Designing a minibinder against a DUF1318 domain-containing protein from Sphingomonas

The target is a DUF1318 domain-containing protein from the bacterium Sphingomonas. The binder is a 63-residue minibinder built from three helices. All structures and outcomes described here were computed by models; none was measured in a laboratory.

Target sequence: MRRALLLAAGAVALLAGPAPAQNSPVIAAARLAGQVGERYDGFLGTVQPQGGIVRSATDGVNIRRRTLYARFAAQRGVSPAEVGITAGCTLLARVQVGEAYLLSDNVWRRRQPGESAPVPSYCTGG

The site lies mostly on the target's helices. Its greasy part includes Ile63, Leu68, Phe72, Ala87 and Leu91, while Arg64, Arg71, Arg76 and Arg94 supply positive charge around it. Thr67, Gln75, Thr86 and Thr90 add smaller or polar surfaces, and a loop near Cys123 to Gly126 forms one edge.

Starting design: MSPEARRALDLLLRAFDAEYDRAVEERERRGEPPASEEELSERIYRVVVQKYPEPFAIFIRSR

In the starting model, helix 1 of the binder set Leu9, Leu12, Leu13 and Phe16 against the greasy surface, and Asp10 paired with target Arg94. Helix 2 contributed Glu37, Ser41, Glu42 and Tyr45, with both glutamates forming salt bridges to target arginines. Helix 3 brought Phe56, Phe59 and Ile60 to Phe72, Gln75 and Arg76. This design was the first baseline. Each mutant below carried three mutations at once, so its outcome belongs to the set.

Mutant 1. This mutant had threonine in place of Arg6, glutamate in place of Tyr20 and glutamine in place of Arg63. It was predicted to bind far worse, and the baseline stayed. Arg6, on helix 1, had packed against target Thr90 and hydrogen-bonded to the backbone of Cys123; Tyr20 had lain on Arg64, and Arg63 had made only slight contact with Arg76. The mutant's interface could not be modelled reliably, so its new contacts are unknown. Glu20 would carry a charge opposite to Arg64's, so charge alone does not account for the result.

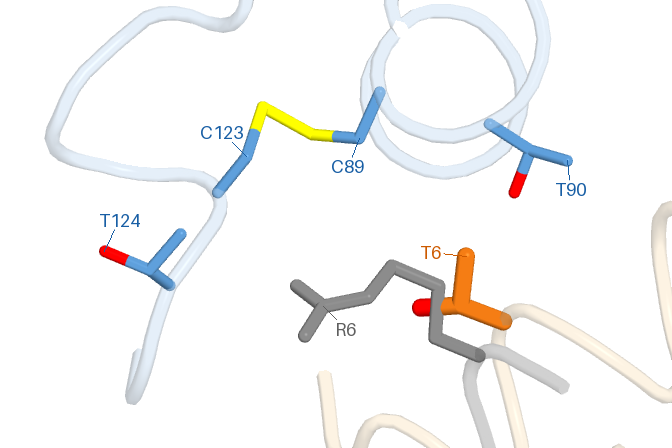
Threonine in place of binder Arg6 (old side chain gray, new one orange), near target residues Cys89, Thr90, Cys123 and Thr124 in blue. These views use one predicted model apiece and draw its polar contacts as dashes; the text follows the consensus of the predictions, so the two can differ.

Mutant 2. Here the mutations were tyrosine in place of Arg6, alanine in place of Leu9 and proline in place of Glu28. The mutant was inferior by the score, and the baseline was kept. Tyr6 hydrogen-bonded to the backbone of target Cys89 and packed on Cys89 and Thr90. Leu9 had covered Phe72, Thr86 and Ala87, but Ala9 held no lasting contact, probably because its side chain is so small. Position 28 touched nothing steadily before or after.

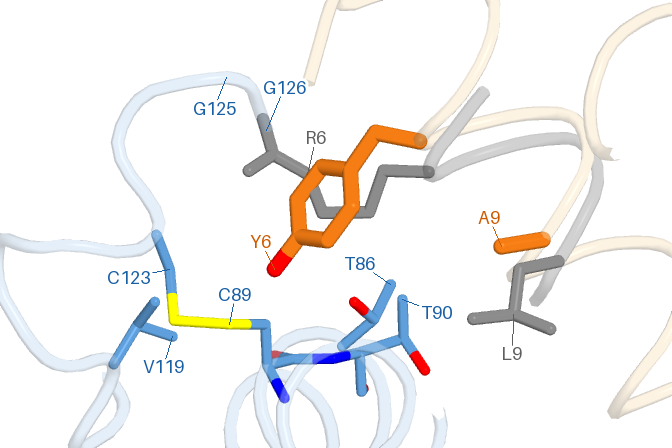
Tyrosine in place of binder Arg6 and alanine in place of Leu9, with target residues Thr86, Cys89, Thr90, Val119, Cys123, Gly125 and Gly126.

Mutant 3. Alanine in place of Glu25, tyrosine in place of Phe59 and alanine in place of Ser62 made up this set. It was predicted to bind better, and it became the new baseline. Tyr59 kept the packing of Phe59 on target Phe72 and Arg76, along with its backbone hydrogen bond to Arg76. Ala62 kept a backbone hydrogen bond to Arg76 but lost the one made by the serine side chain. Glu25 had no steady contact to lose. Leu13 gained Thr90 while Leu9 lost Ala87, and these small changes do not clearly explain the gain.

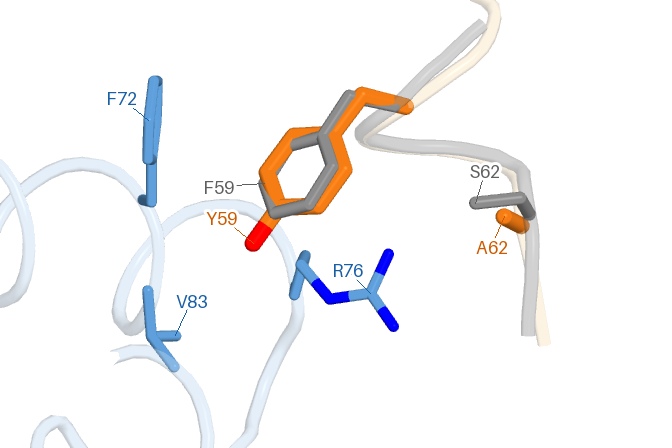
Tyrosine in place of binder Phe59 and alanine in place of Ser62, with target residues Phe72, Arg76 and Val83.

Mutant 4. Onto the new baseline went asparagine in place of Arg14, isoleucine in place of Tyr20 and phenylalanine in place of Ala62. By the score this mutant was far inferior, so the baseline did not change. Arg14 had packed on target Arg94 despite their like charges; Asn14 hydrogen-bonded to it instead. Ile20 still packed on Arg64. Phe62, in the end loop, lost the backbone hydrogen bond to Arg76 and kept only a light touch, perhaps because of its bulk. Asp21 also lost a hydrogen bond to Ser24.

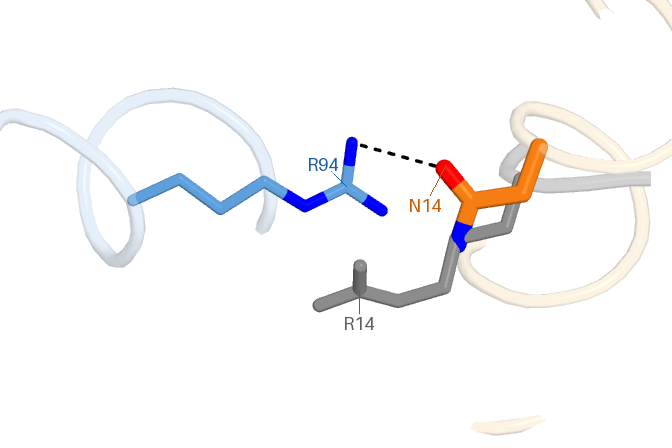
Asparagine in place of binder Arg14, beside target Arg94.

Mutant 5. The three mutations were lysine in place of Met1, leucine in place of Glu38 and tyrosine in place of Phe56. The mutant was predicted to bind far worse, leaving the baseline as it was. Met1 had packed on target Thr86, Glu38 had lightly met Ile63 and Thr67, and Phe56 had covered Phe72 and Gln75. The model gave no trustworthy placement for the mutant. Lys1 would add positive charge to a site already rich in arginine, which may have counted against it.

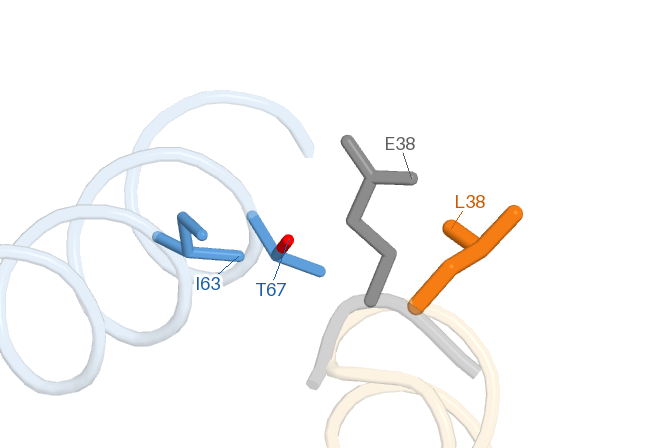
Leucine in place of binder Glu38, with the mutant laid onto the earlier design's pose, near target residues Ile63 and Thr67.

Mutant 6. Glutamine replaced Ser41, methionine replaced Tyr45 and tyrosine replaced Arg63. Far inferior by the score, this mutant was dropped. In the baseline, Ser41 packed on target Thr67, and Tyr45 spread over Leu68, Arg71 and Phe72 from helix 2. Arg63 formed a salt bridge with target Glu82, though it also sat near like-charged Arg76. No dependable interface was modelled for the mutant. Methionine has no aromatic ring to offer Phe72 and Arg71, a plausible cost.

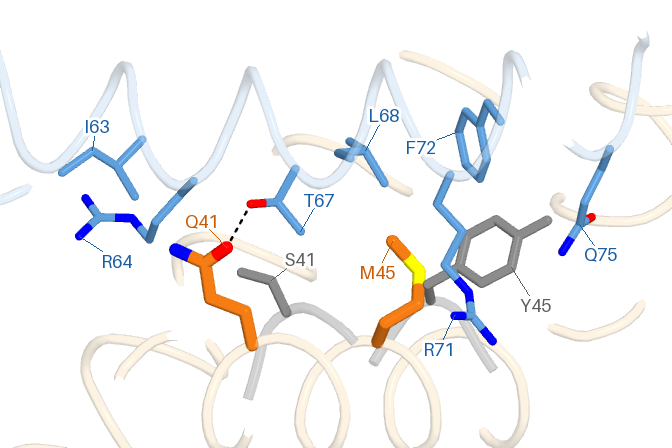
Methionine in place of binder Tyr45 and glutamine in place of Ser41, with target residues Ile63, Arg64, Thr67, Leu68, Arg71, Phe72 and Gln75.

Mutant 7. Proline in place of Leu13, serine in place of Glu37 and aspartate in place of Tyr59 were combined. The mutant was predicted to bind far worse, and the baseline held. Leu13 had packed on target Ala87, Thr90 and Leu91, Glu37 on Gly60 and Ile63, and Tyr59 on Phe72 and Arg76. The new contacts could not be established. Proline fits poorly inside a helix, so Pro13 may have disturbed helix 1 itself.

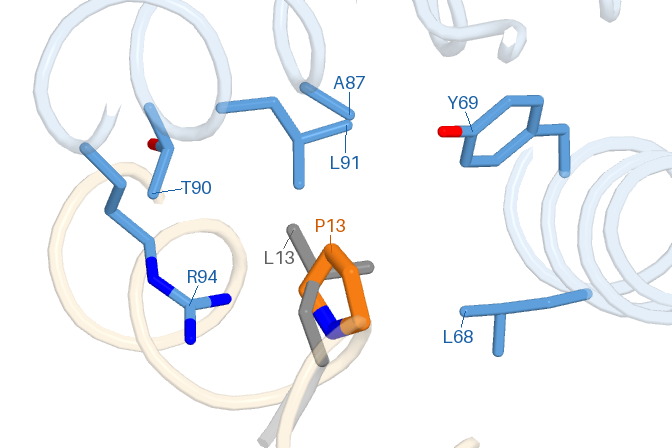
Proline in place of binder Leu13, with target residues Leu68, Tyr69, Ala87, Thr90, Leu91 and Arg94.

Mutant 8. This set placed alanine at Ser41, valine at Glu42 and tyrosine at Phe56. It too was far inferior by the score, and the baseline remained. Ala41 still packed on target Thr67. Glu42 had made a salt bridge with Arg71, which uncharged Val42 could not replace; that loss probably hurt. Tyr56 kept Phe72 but lost Gln75, and Leu13 lost Thr90 as the binder shifted.

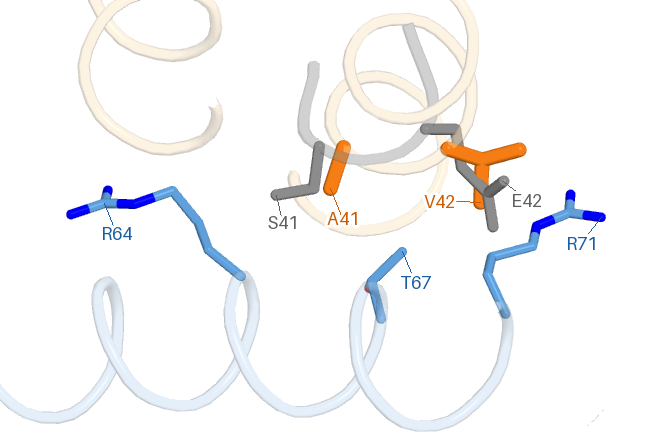
Valine in place of binder Glu42 and alanine in place of Ser41, with target residues Arg64, Thr67 and Arg71.

Mutant 9. Phenylalanine in place of Met1, isoleucine in place of Leu9 and tyrosine in place of Phe16 came next. The prediction was far worse binding, with no change of baseline. Phe1 still packed on target Thr86. Tyr16 kept Arg64 and Leu68 and added a hydrogen bond to the backbone of Arg64. Ile9 gave up Phe72 for Ala87, and Leu13 lost Thr90. With so much contact retained, the size of the drop is not well explained.

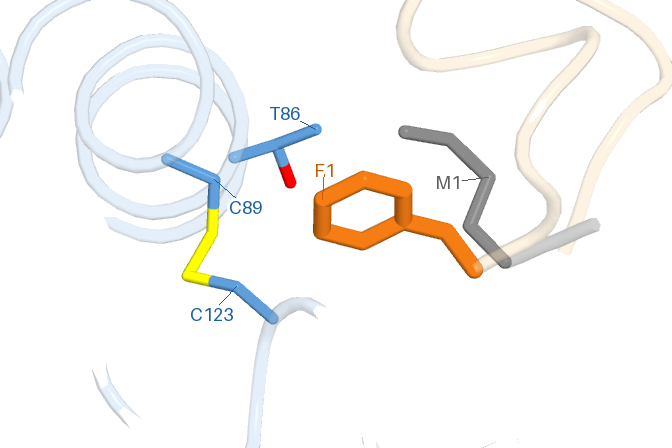
Phenylalanine in place of binder Met1, with target residues Thr86, Cys89 and Cys123.

Mutant 10. The changes were alanine in place of Arg6, arginine in place of Tyr20 and lysine in place of Glu38. The mutant was inferior by the score, and the baseline stayed in place. Arg6 had hydrogen-bonded to target Thr124 and the backbone of Cys123; Ala6 only brushed Thr90. Arg20 still packed on Arg64, but two positive charges now sat close together, a likely penalty. Asp17 gained a salt bridge with Arg64, while Lys38 kept the light contacts of Glu38.

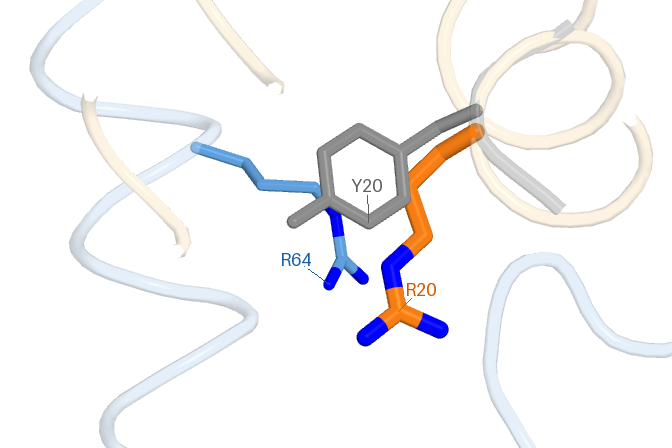
Arginine in place of binder Tyr20, with the old binder laid onto the new pose, beside target Arg64.

Mutant 11. Glutamine in place of Leu12, leucine in place of Phe16 and phenylalanine in place of Tyr20 all fell on helix 1. The mutant was predicted to bind far worse, and the baseline was retained. Leu12 had packed on target Phe72, Phe16 on Arg64 and Leu68, and Tyr20 on Arg64. The mutant's own contacts could not be modelled with any certainty. Gln12 would set a polar group against Phe72, which may be unfavorable.

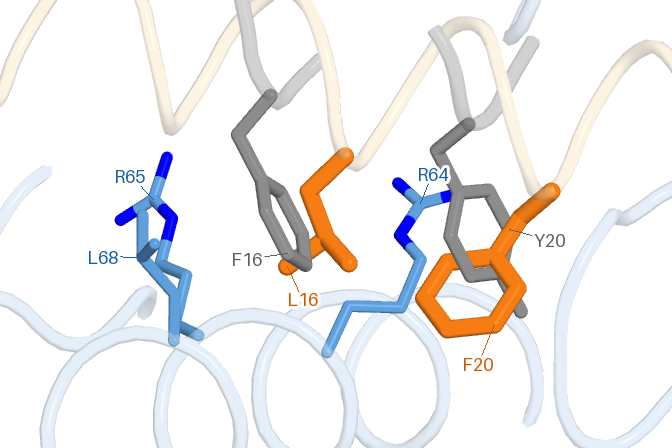
Phenylalanine in place of binder Tyr20 and leucine in place of Phe16, with target residues Arg64, Arg65 and Leu68.

Mutant 12. Glutamine took the place of Leu9, glutamate that of Arg14 and aspartate that of Ala62. By the score the mutant was far inferior, so it was not carried forward. Gln9 hydrogen-bonded to target Thr86 and its backbone but lost Phe72, a greasy partner that suits leucine better. Glu14 gained a salt bridge with Arg94, yet Asp10 lost its own with the same arginine. Asp62 kept the backbone hydrogen bond to Arg76.

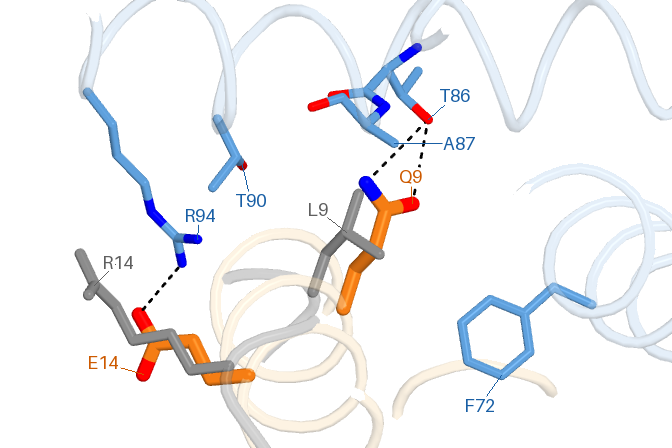
Glutamine in place of binder Leu9 and glutamate in place of Arg14, with target residues Phe72, Thr86, Ala87, Thr90 and Arg94.

Mutant 13. This one combined threonine in place of Arg6, methionine in place of Glu38 and tryptophan in place of Tyr59. It was level with the baseline by the score and did not replace it. Trp59 kept the contacts of Tyr59, added target Val83 and hydrogen-bonded to the backbone of Phe72. Thr6 lost both hydrogen bonds of Arg6 and packed on Thr86; Met38 touched its neighbors as lightly as Glu38 had. The binder shifted, and Leu13 lost Thr90 while Ile60 lost Gln75. Gains and losses may have cancelled.

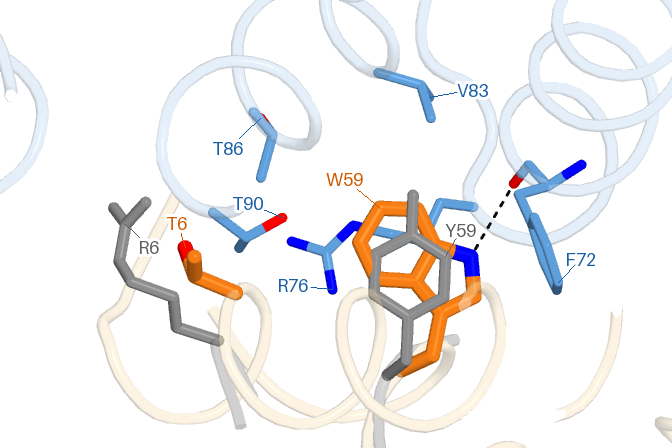
Tryptophan in place of binder Tyr59 and threonine in place of Arg6, with the old binder laid onto the new pose, near target residues Phe72, Arg76, Val83, Thr86 and Thr90.

Mutant 14. Threonine in place of Glu37, methionine in place of Phe56 and tryptophan in place of Tyr59 were tested together. The predicted binding was essentially unchanged, and the baseline stood. Trp59 again added target Val83 and the hydrogen bond to the Phe72 backbone. Met56 kept Phe72 and Gln75, as a flexible greasy side chain plausibly can. Thr37 held Ile63 but lost Gly60, and Leu13 lost Thr90.

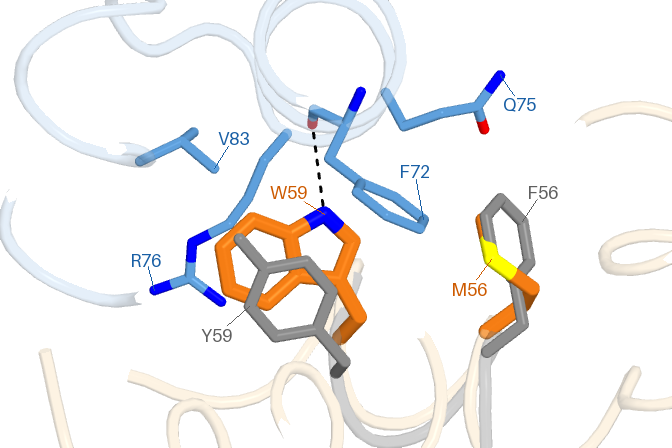
Tryptophan in place of binder Tyr59 and methionine in place of Phe56, with target residues Phe72, Gln75, Arg76 and Val83.

Mutant 15. Here leucine replaced Arg6, tyrosine replaced Leu13 and aspartate replaced Tyr59. The mutant was predicted to bind far worse than the baseline, which was kept. Arg6 had bonded to the target's end loop, Leu13 had packed on Ala87, Thr90 and Leu91, and Tyr59 had packed on Phe72 and Arg76. The model left the mutant's interface unresolved. Asp59 would exchange an aromatic ring for a charge beside Phe72, a probable handicap.

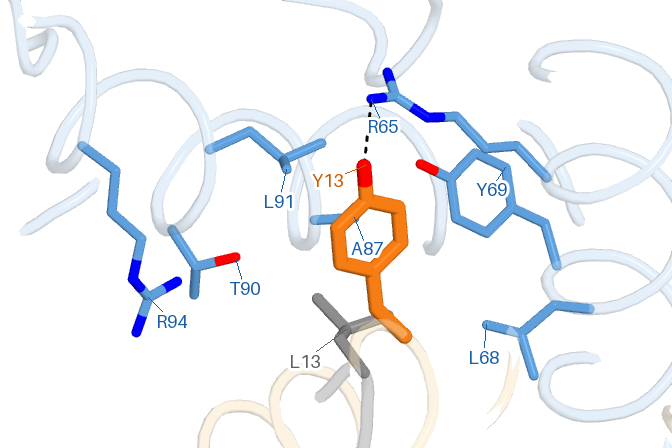
Tyrosine in place of binder Leu13, with target residues Arg65, Leu68, Tyr69, Ala87, Thr90, Leu91 and Arg94.

Mutant 16. The set was methionine in place of Phe16, threonine in place of Glu28 and proline in place of Ile60. Its score was far inferior, and the baseline carried on. Met16 still packed on target Arg64 and Leu68, and position 28 again lacked steady contact. Ile60 had packed on Gln75 and Arg76, whereas Pro60 held neither, perhaps because proline disturbs a helix. The binder shifted: Met1 found Val78, Glu82 and Val83, but Leu13 lost Ala87 and Thr90.

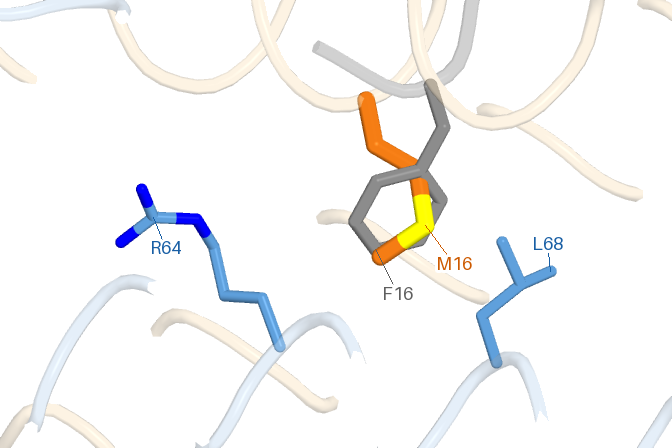
Methionine in place of binder Phe16, with target residues Arg64 and Leu68.

Mutant 17. Proline in place of Asp17, isoleucine in place of Glu37 and histidine in place of Tyr52 formed this set. It was predicted to bind far worse, and the baseline survived. Neither position 17 nor 52 had steady contact before or after. Ile37 kept target Ile63 but lost Gly60. Pro17 lies within helix 1, where proline is generally disruptive, and the binder did shift: Phe56 lost Gln75 and Leu13 lost Thr90.

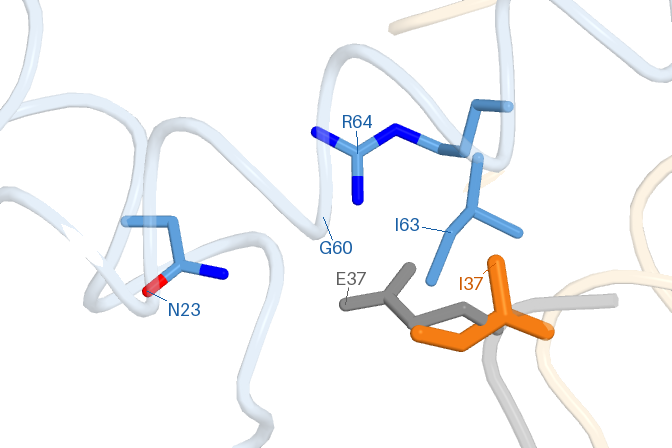
Isoleucine in place of binder Glu37, with target residues Asn23, Gly60, Ile63 and Arg64.

Mutant 18. Tyrosine in place of Arg6, phenylalanine in place of Tyr20 and isoleucine in place of Glu37 were joined. This mutant was superior by the score and became the baseline. Tyr6 gave up the hydrogen bonds of Arg6 and packed on target Thr86, Cys89 and Gly125. Phe20 still covered Arg64. Ile37 kept Gly60 and Ile63 and added Arg64, a reasonable match for a greasy side chain beside Ile63. Asp17 gained a salt bridge with Arg64, though Leu13 lost Thr90.

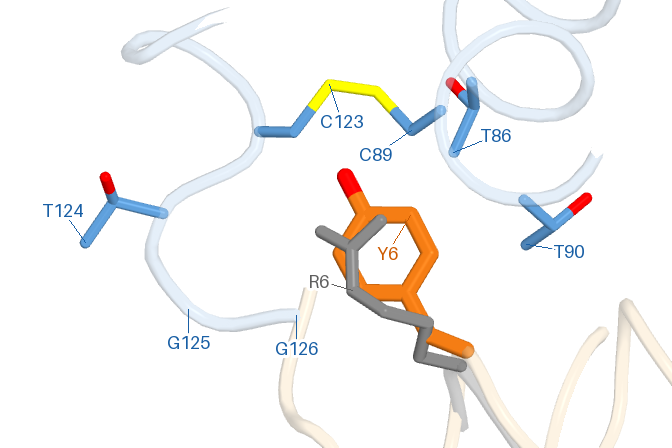
Tyrosine in place of binder Arg6, with target residues Thr86, Cys89, Thr90, Cys123, Thr124, Gly125 and Gly126.

Mutant 18 was the best design overall, predicted to bind far better than the start. It differs there by Tyr6, Phe20, Ala25, Ile37, Tyr59 and Ala62.

Final design: MSPEAYRALDLLLRAFDAEFDRAVAERERRGEPPASIEELSERIYRVVVQKYPEPFAIYIRAR

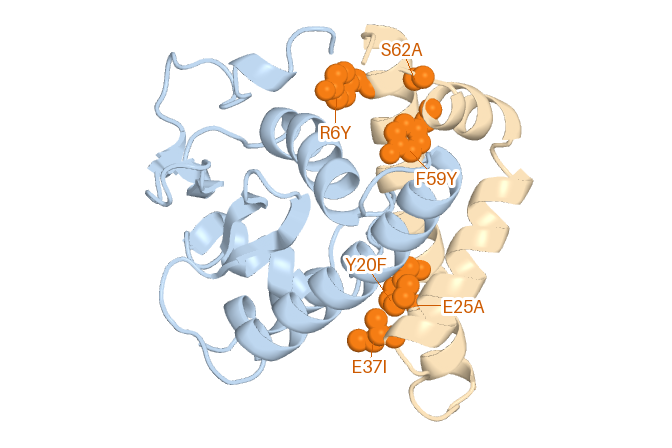
The whole final complex, with the target in pale blue, the binder in pale orange and the side chains that differ from the start as orange spheres.

What does this target want from a binder? The predictions favor a greasy strip on helix 1, with leucine at positions 9, 12 and 13 and phenylalanine at 16, facing target Phe72, Ala87, Leu91 and Leu68. Every replacement tried there came in a losing set, although no mutation was tested alone. On helix 3, an aromatic residue at position 59 is favored over Phe72 and Arg76: tyrosine arrived with a gain, tryptophan held level twice, and aspartate sat in two heavy losses. Position 56 seems to want a greasy side chain, with phenylalanine or methionine faring better than tyrosine.

The target's arginines favor acidic partners, such as Asp10 for Arg94 and Glu42 for Arg71, and Tyr45 for aromatic cover of Arg71 and Phe72. Over Arg64, an aromatic at position 20 looks sensible, but phenylalanine there appeared in both a heavy loss and a gain. Tyrosine at 6 and isoleucine at 37 also had mixed records, so their value may depend on their companions.

The predictions advise against proline within the helices, polar side chains facing Phe72 and extra positive charge near Arg64. They also show that a new hydrogen bond or salt bridge does not guarantee a better score, especially when greasy contact or an existing charge pair is lost.